# Substitutions in a minibinder against Drosophila C3G

The binder covers a largely helical surface of guanine nucleotide-releasing factor 2 (C3G) from Drosophila melanogaster. Two stretches of the target chain, far apart in sequence, meet there and present a mixture of nonpolar and charged side chains. The 96-residue minibinder lays its first two helices across them.

Target sequence: KSLEIAEQMTLLDAELFTKIEIPEVLLFAKDQCEEKSPNLNKFTEHFNKMSYWARSKILRLQDAKEREKHVNKFIKIMKHLRKMNNYNSYLALLSALDSGPIRRLEWQKGITEEVRSFCALIDSSSSFRAYRQALAETNPPCIPYIGLILQDLTFVHVGNQDYLSKGVINFSKRWQQYNIIDNMKRFKKCAYPFRRNERIIRFFDNFKDFMGEEEMWQISEKIKPR

Starting binder sequence: SPELSLKFLLEIAETLIKSARHKAEKGDLELAIEFLEFAIEWAKLALEIAEKAKEEAEETGDEEKIEEAKELIREAEELIKEAEKLIEELKREKEK

Predicted starting complex, target first:
Amino acid sequence: KSLEIAEQMTLLDAELFTKIEIPEVLLFAKDQCEEKSPNLNKFTEHFNKMSYWARSKILRLQDAKEREKHVNKFIKIMKHLRKMNNYNSYLALLSALDSGPIRRLEWQKGITEEVRSFCALIDSSSSFRAYRQALAETNPPCIPYIGLILQDLTFVHVGNQDYLSKGVINFSKRWQQYNIIDNMKRFKKCAYPFRRNERIIRFFDNFKDFMGEEEMWQISEKIKPR
Amino acid sequence: SPELSLKFLLEIAETLIKSARHKAEKGDLELAIEFLEFAIEWAKLALEIAEKAKEEAEETGDEEKIEEAKELIREAEELIKEAEKLIEELKREKEK
Repeated sequence: KSLEIAEQMTLLDAELFTKIEIPEVLLFAKDQCEEKSPNLNKFTEHFNKMSYWARSKILRLQDAKEREKHVNKFIKIMKHLRKMNNYNSYLALLSALDSGPIRRLEWQKGITEEVRSFCALIDSSSSFRAYRQALAETNPPCIPYIGLILQDLTFVHVGNQDYLSKGVINFSKRWQQYNIIDNMKRFKKCAYPFRRNERIIRFFDNFKDFMGEEEMWQISEKIKPR
Repeated sequence: SPELSLKFLLEIAETLIKSARHKAEKGDLELAIEFLEFAIEWAKLALEIAEKAKEEAEETGDEEKIEEAKELIREAEELIKEAEKLIEELKREKEK
């Protein structure tokens, strides 16, 4: 069941990821204009919806045992997502489990240890070194974490001039942009071999009922007062 | 090889043109024009680098490098012309 959920999440992610056009990504890194990147917006919005849905699902449960049961199910799903190279949904769910309102609740030591272990992949203190190494070793099919792609392209654009001096082209800037894009294109070409389940797909494509950030904190503080 | 190091610029320009044609087919002419202007930017960088490579090869008499640079110049010029022609077509369509 957790495997089927992970497979369907990955099919939906792959459909949205494949629709992203290269100009959208390059233009967004340059000027952050959402009107010029509608397919990219849908993909990043889906990431956020997935994360907020997971947080809401856990926090709406009044019983601590039921909350633990659901967190363990999310952990199982995340393990499947990692094995099928869906880093984007993996990180969306991880961001939910590691969010302030969720993280501060008392969890069994095993849950806390697993979440901490998952966070090592996205350790930003070494410029996401663990993630970049894992991605470099990954063969398609794969859905990379789009947030880091956008961050890298933005840093290359902002941190480099087009010319080093009059008449001297900054070749390194363009080479860096190309390598990021080429890697993204490589992952867009390969499809996942999973069988589509429209009921599950529609659920994730249409889920809209999320708690706001303030409501999540209020509920978290009711569960565990400061 | 120098040929391979410049080909990536032309590859991006081709991708931008392809995406622009797709946008034009969907009726989004303004964005299609913007993608084409972006493609020209990338192709012009390739042209500028290829022209400098040709000058350097001519100074050393390396005929193989001269011919490689000439081919890249032709490819870049063709992409620029294609993009400019399409921009003019789309601007006329937009005015209707």

All structures are computed, and each effect on binding reflects how a structure prediction model rates the interface, with nothing measured. Each step makes its substitutions in the running best and is compared with it.

## Step 1: F35→D

Binder F35, in the second helix, rests against target P23 and L27. With aspartate in its place, predicted binding is greatly reduced, and the binder has no reliable placement. A charge probably sits poorly against these nonpolar side chains. F35 stays.

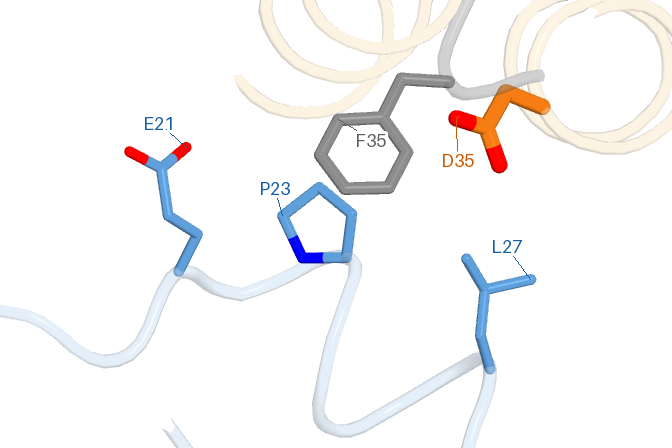
F35→D beside target E21, P23 and L27, with the old side chain in gray, the new one in orange and target residues in blue. Only one of the repeated predictions is pictured each time, with dashes for its possible hydrogen bonds; the text goes by what most predictions agree on, which may be fewer bonds.

## Step 2: T15→Y

In the first helix, binder T15 touches target I22 and hydrogen-bonds to target K185. The tyrosine variant is probably a poorer predicted binder and is set aside. Its position on the target is uncertain, so contacts offer no explanation.

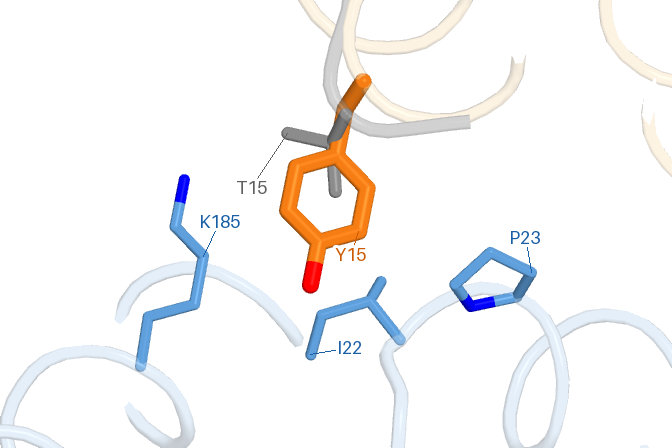
T15→Y with target I22, P23 and K185.

## Step 3: F35→I

Isoleucine replaces the binder ring that lies on target P23 and L27. Predicted binding is improved, and the variant becomes the running best. I35 retains only the contact with L27. Elsewhere, binder P2 and L4 reach target F171 and Y178, binder F8 trades target R174 and W175 for Q177, and binder E11 loses its hydrogen bond to target Y178. A smaller, still nonpolar side chain may let the helices settle more favorably.

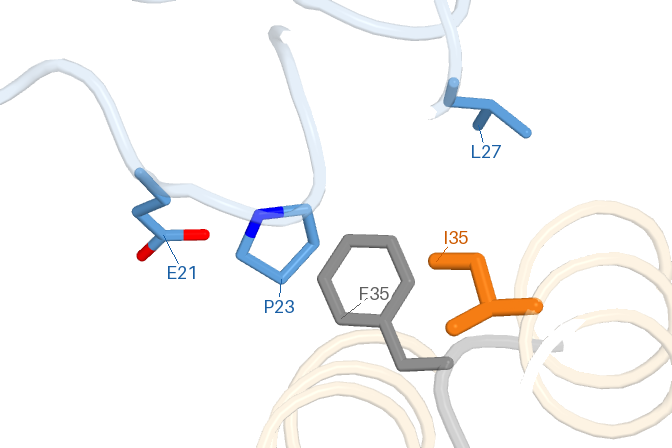
F35→I with target E21, P23 and L27.

## Step 4: H22→D

Binder H22, in the first helix, has no consistent contact with the target. Aspartate leaves predicted binding essentially unchanged and is not kept. It finds no partner either, which may explain the indifference, although binder K52 exchanges a hydrogen bond to the target G167 backbone for contact with I169.

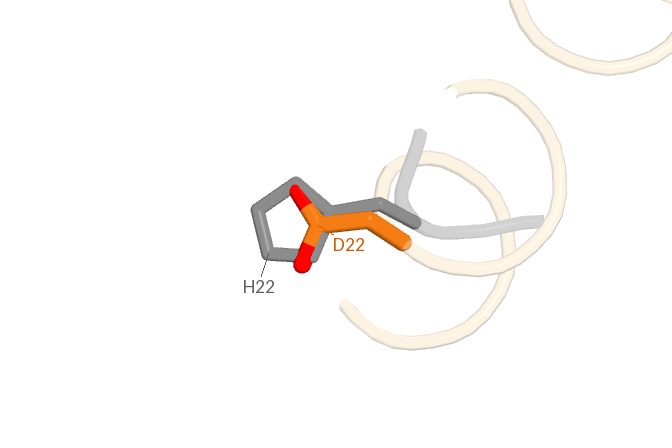
H22→D, with no target residue near enough to draw.

## Step 5: E34→K

Binder E34, in the second helix, forms a salt bridge with target K36 and lies near the like-charged target D31. The charge reversal comes out far behind in the prediction and is dropped. No dependable bound arrangement emerges. Attraction to K36 presumably turns into repulsion, outweighing any benefit near D31.

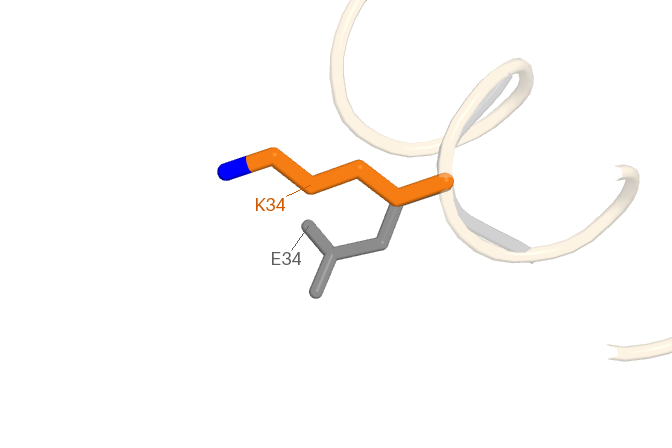
E34→K, with the old binder overlaid on the new pose and no target residues drawn.

## Step 6: H22→M

Methionine replaces binder H22, which lacks a steady partner. The variant performs about equally in silico, so histidine remains. M22 only grazes target E21, while binder K23 gains a salt bridge to E21 and binder E48 touches target I169. These additions apparently count for little.

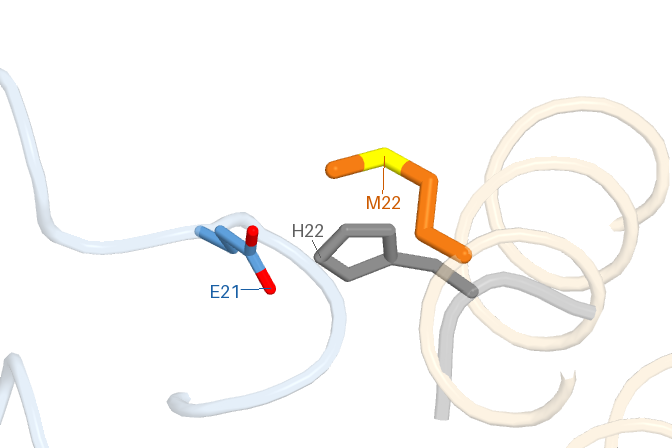
H22→M with target E21.

## Step 7: E48→L

Binder E48, in the second helix, leans on target loop residue Y163 and hydrogen-bonds to it. Leucine gives a far poorer predicted binder, which is discarded. The model cannot place it with confidence. A leucine side chain cannot hydrogen-bond, so the polar link to Y163 is a likely part of what is lost.

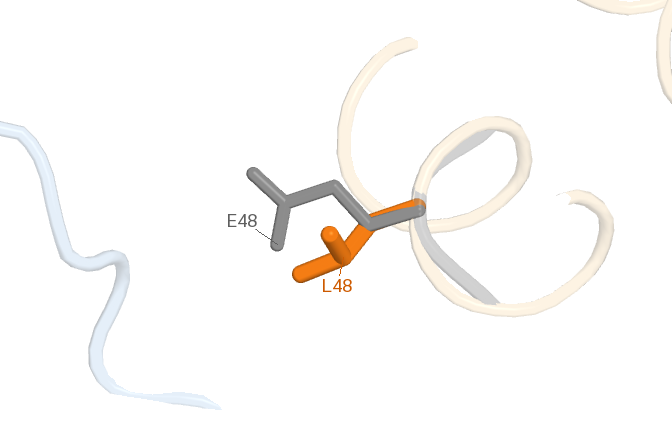
E48→L, with the old binder overlaid on the new pose and no target residues drawn.

## Step 8: H22→E

Binder H22, still without a regular target contact, becomes glutamate. The variant slightly outperforms the running best in silico, and E22 is carried forward. It makes no steady contact either, so the contacts leave this small gain unexplained.

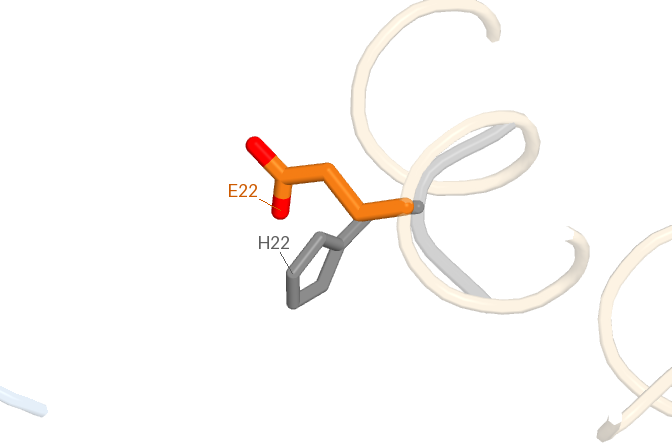
H22→E, with no target residue near enough to draw.

## Step 9: S19→W

Binder S19, a small residue in the first helix, touches target P23. Tryptophan reduces predicted binding and is not retained. It spreads over target E21, P23, E24 and L27 and hydrogen-bonds to E21, but binder I35 loses target L27, and binder P2 and S5 lose target F171. The bulky double ring may win local contact by displacing other parts of the binder.

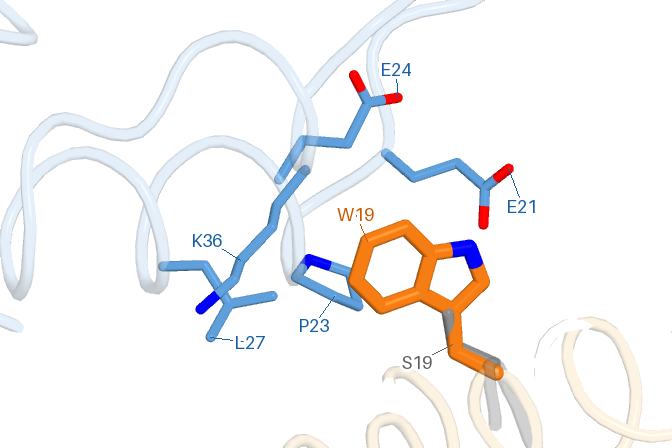
S19→W with target E21, P23, E24, L27 and K36.

## Step 10: S19→Y

The same serine beside target P23 becomes tyrosine. Predicted binding is greatly improved, giving a new running best. Y19 covers target E21, P23, E24 and L27, as tryptophan does, but hydrogen-bonds to the backbone of target K36 and costs no contacts elsewhere. A single ring tipped with a hydroxyl seems to match both the available space and the distance to that backbone.

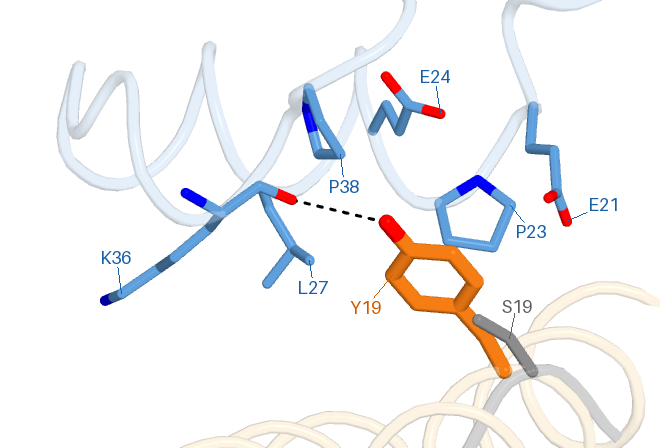
S19→Y with target E21, P23, E24, L27, K36 and P38.

## Step 11: T15→Y

Binder T15, which now touches target P23, again becomes tyrosine. This time predicted binding is about unchanged, and threonine stays. Y15 contacts target I22 and P23 and hydrogen-bonds to K185, while binder E48 stops packing against target Y163. The contrast with step 2 suggests that tolerance of a substitution depends on the rest of the interface.

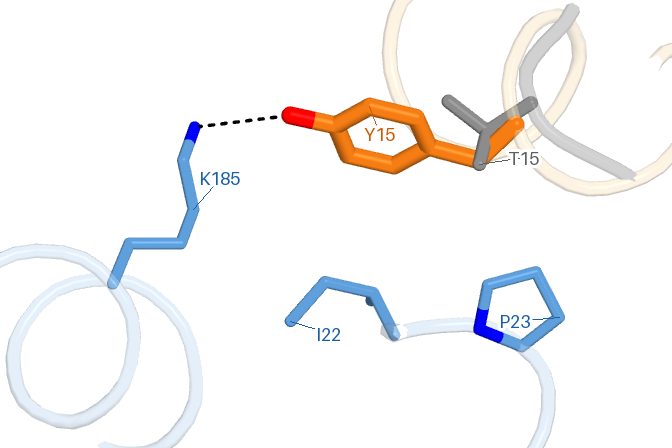
T15→Y with target I22, P23 and K185.

## Step 12: S5→I

Binder S5, near the start of the first helix, touches target F171. Isoleucine comes out ahead in the prediction and joins the running best. It keeps F171 and adds target R174 and W175. A branched hydrocarbon probably covers the two aromatic residues and the aliphatic stem of the arginine better than a small polar serine can.

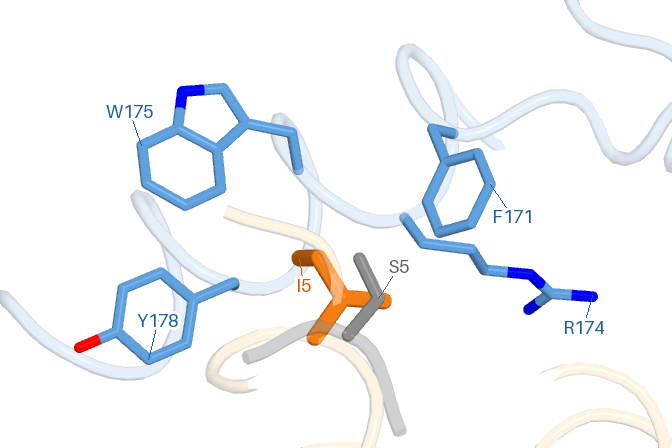
S5→I with target F171, R174, W175 and Y178.

## Step 13: W42→H and L45→F

In the second helix, binder W42 lies against target L26 and Q177, and binder L45 against target I169 and R174. The double substitution underperforms in silico, and neither change is kept. H42 merely brushes target R174, while F45 contacts target D162, Y163 and I169. Binder E48 and I49 both lose I169. Lost tryptophan packing or crowding by phenylalanine could be responsible, and this variant cannot separate the two.

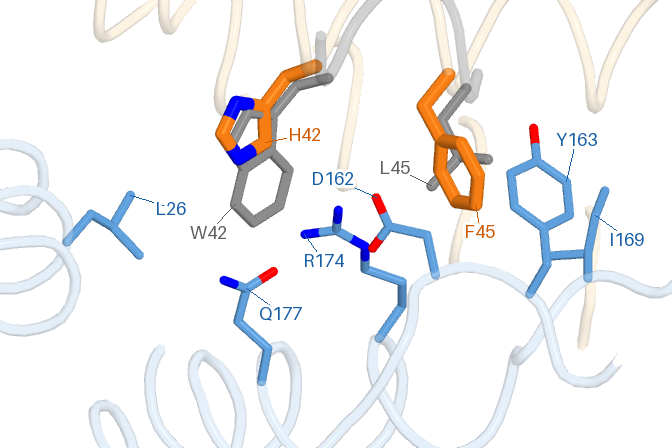
W42→H and L45→F with target L26, D162, Y163, I169, R174 and Q177.

## Step 14: I5→V and T15→V

Binder I5 touches target F171, R174 and W175, and binder T15 touches target P23. With valine at both positions, predicted binding is roughly unchanged, and the running best stands. V5 retains F171 and W175, and V15 retains P23. Binder L45 shifts from target I169 and R174 to Y163. The valines appear to preserve enough nonpolar packing.

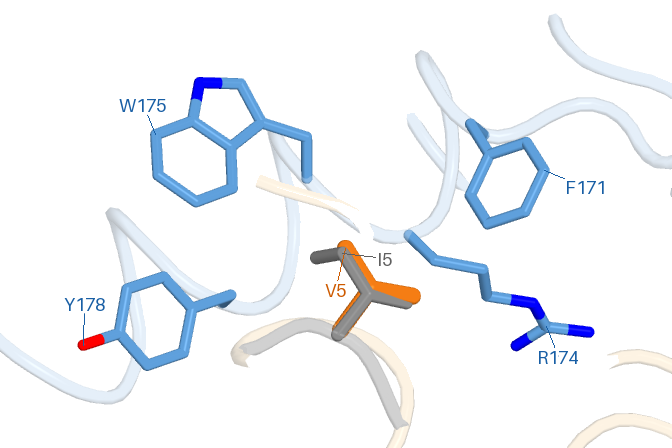
I5→V with target F171, R174, W175 and Y178.

## Step 15: T15→A and L31→D

Binder T15 rests on target P23, and binder L31, early in the second helix, on target K36. The substituted pair comes out about level in the prediction and is not adopted. Both contacts persist, although the new aspartate lies near the like-charged target E35. Binder L16 gains target L27, and binder K23 touches K36 and hydrogen-bonds to the E35 backbone. These gains may offset some repulsion.

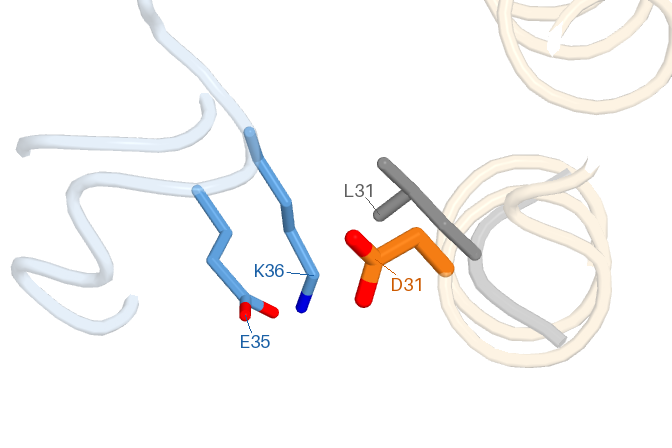
L31→D with target E35 and K36.

## Step 16: T15→L and L31→S

The same binder residues, touching target P23 and K36 respectively, become leucine and serine. The result is a slightly better predicted binder, and both substitutions are carried forward. L15 spans target I22 and P23, while S31 keeps K36. Binder K23 and E34 gain packing against K36, and E34 is no longer close to target D31. Broader nonpolar contact or a better arrangement around K36 may help, but neither substitution can be credited alone.

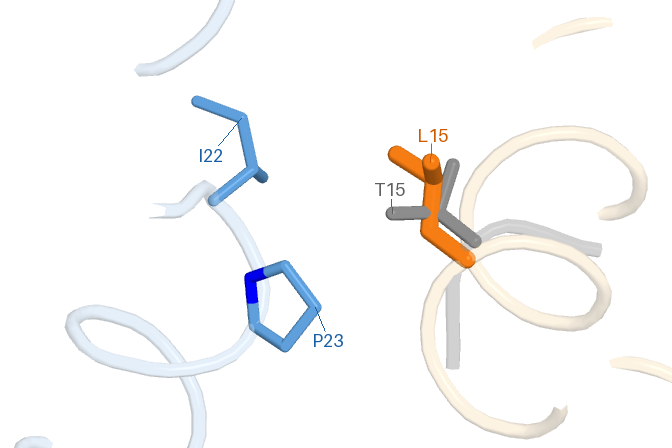
T15→L with target I22 and P23.

## Step 17: F8→D and I49→W

Binder F8, in the first helix, sits against target Q177, Y178 and I181, and binder I49, in the second, against target I169 and F171. Predicted binding is greatly reduced, and the pair is rejected. The modelled complex is too uncertain to assign contacts. Burying a charge at position 8, adding bulk at position 49, or both could account for the loss.

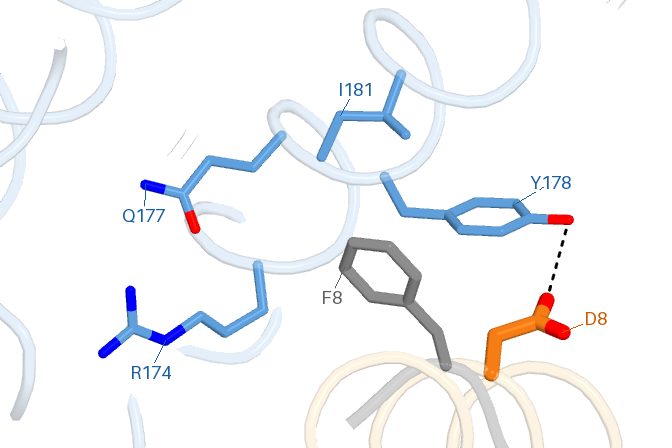
F8→D with target R174, Q177, Y178 and I181.

## The overall best design

The variant from step 16 ranks highest and comes out far ahead of the starting binder in the prediction. It carries S5→I, T15→L, S19→Y, H22→E, L31→S and F35→I.

Final binder sequence: SPELILKFLLEIAELLIKYAREKAEKGDLESAIEILEFAIEWAKLALEIAEKAKEEAEETGDEEKIEEAKELIREAEELIKEAEKLIEELKREKEK

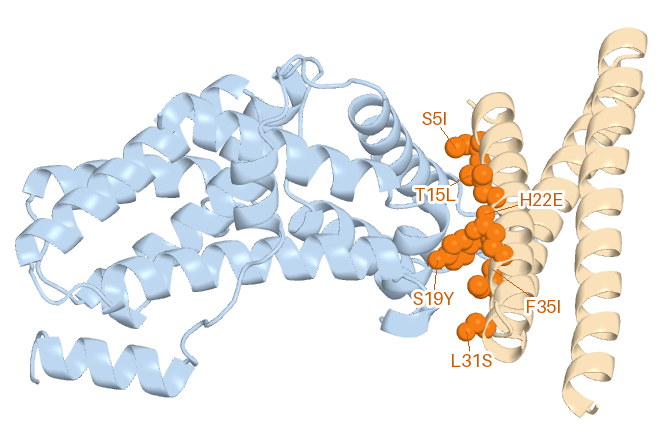
The whole final complex, with the target in pale blue, the binder in pale orange and side chains that differ from the start as orange spheres.

## What the predictions favor on this target

The predictions favor well-fitted side chains over two largely nonpolar patches. Around target I22, P23, L26 and L27, the clearest preferences are tyrosine at binder position 19, which also reaches the target K36 backbone, and isoleucine at 35. Binder I12, L15, L16, F38 and W42 complete this modelled packing. Around target I169, F171, W175, Y178 and I181, a branched nonpolar residue is favored at binder position 5, with F8, L45 and I49 retained alongside it.

At the edges, the predictions favor keeping glutamate at binder positions 34 and 48, facing target K36 and Y163. Binder positions 22 and 31 are more permissive, as is 15 in the later designs.

The single substitutions to avoid are aspartate at binder position 35, lysine at 34, leucine at 48 and tryptophan at 19. W42→H with L45→F, and F8→D with I49→W, are disfavored as pairs. Added bulk appears to help predicted binding where it extends contact without disturbing the packing already in place.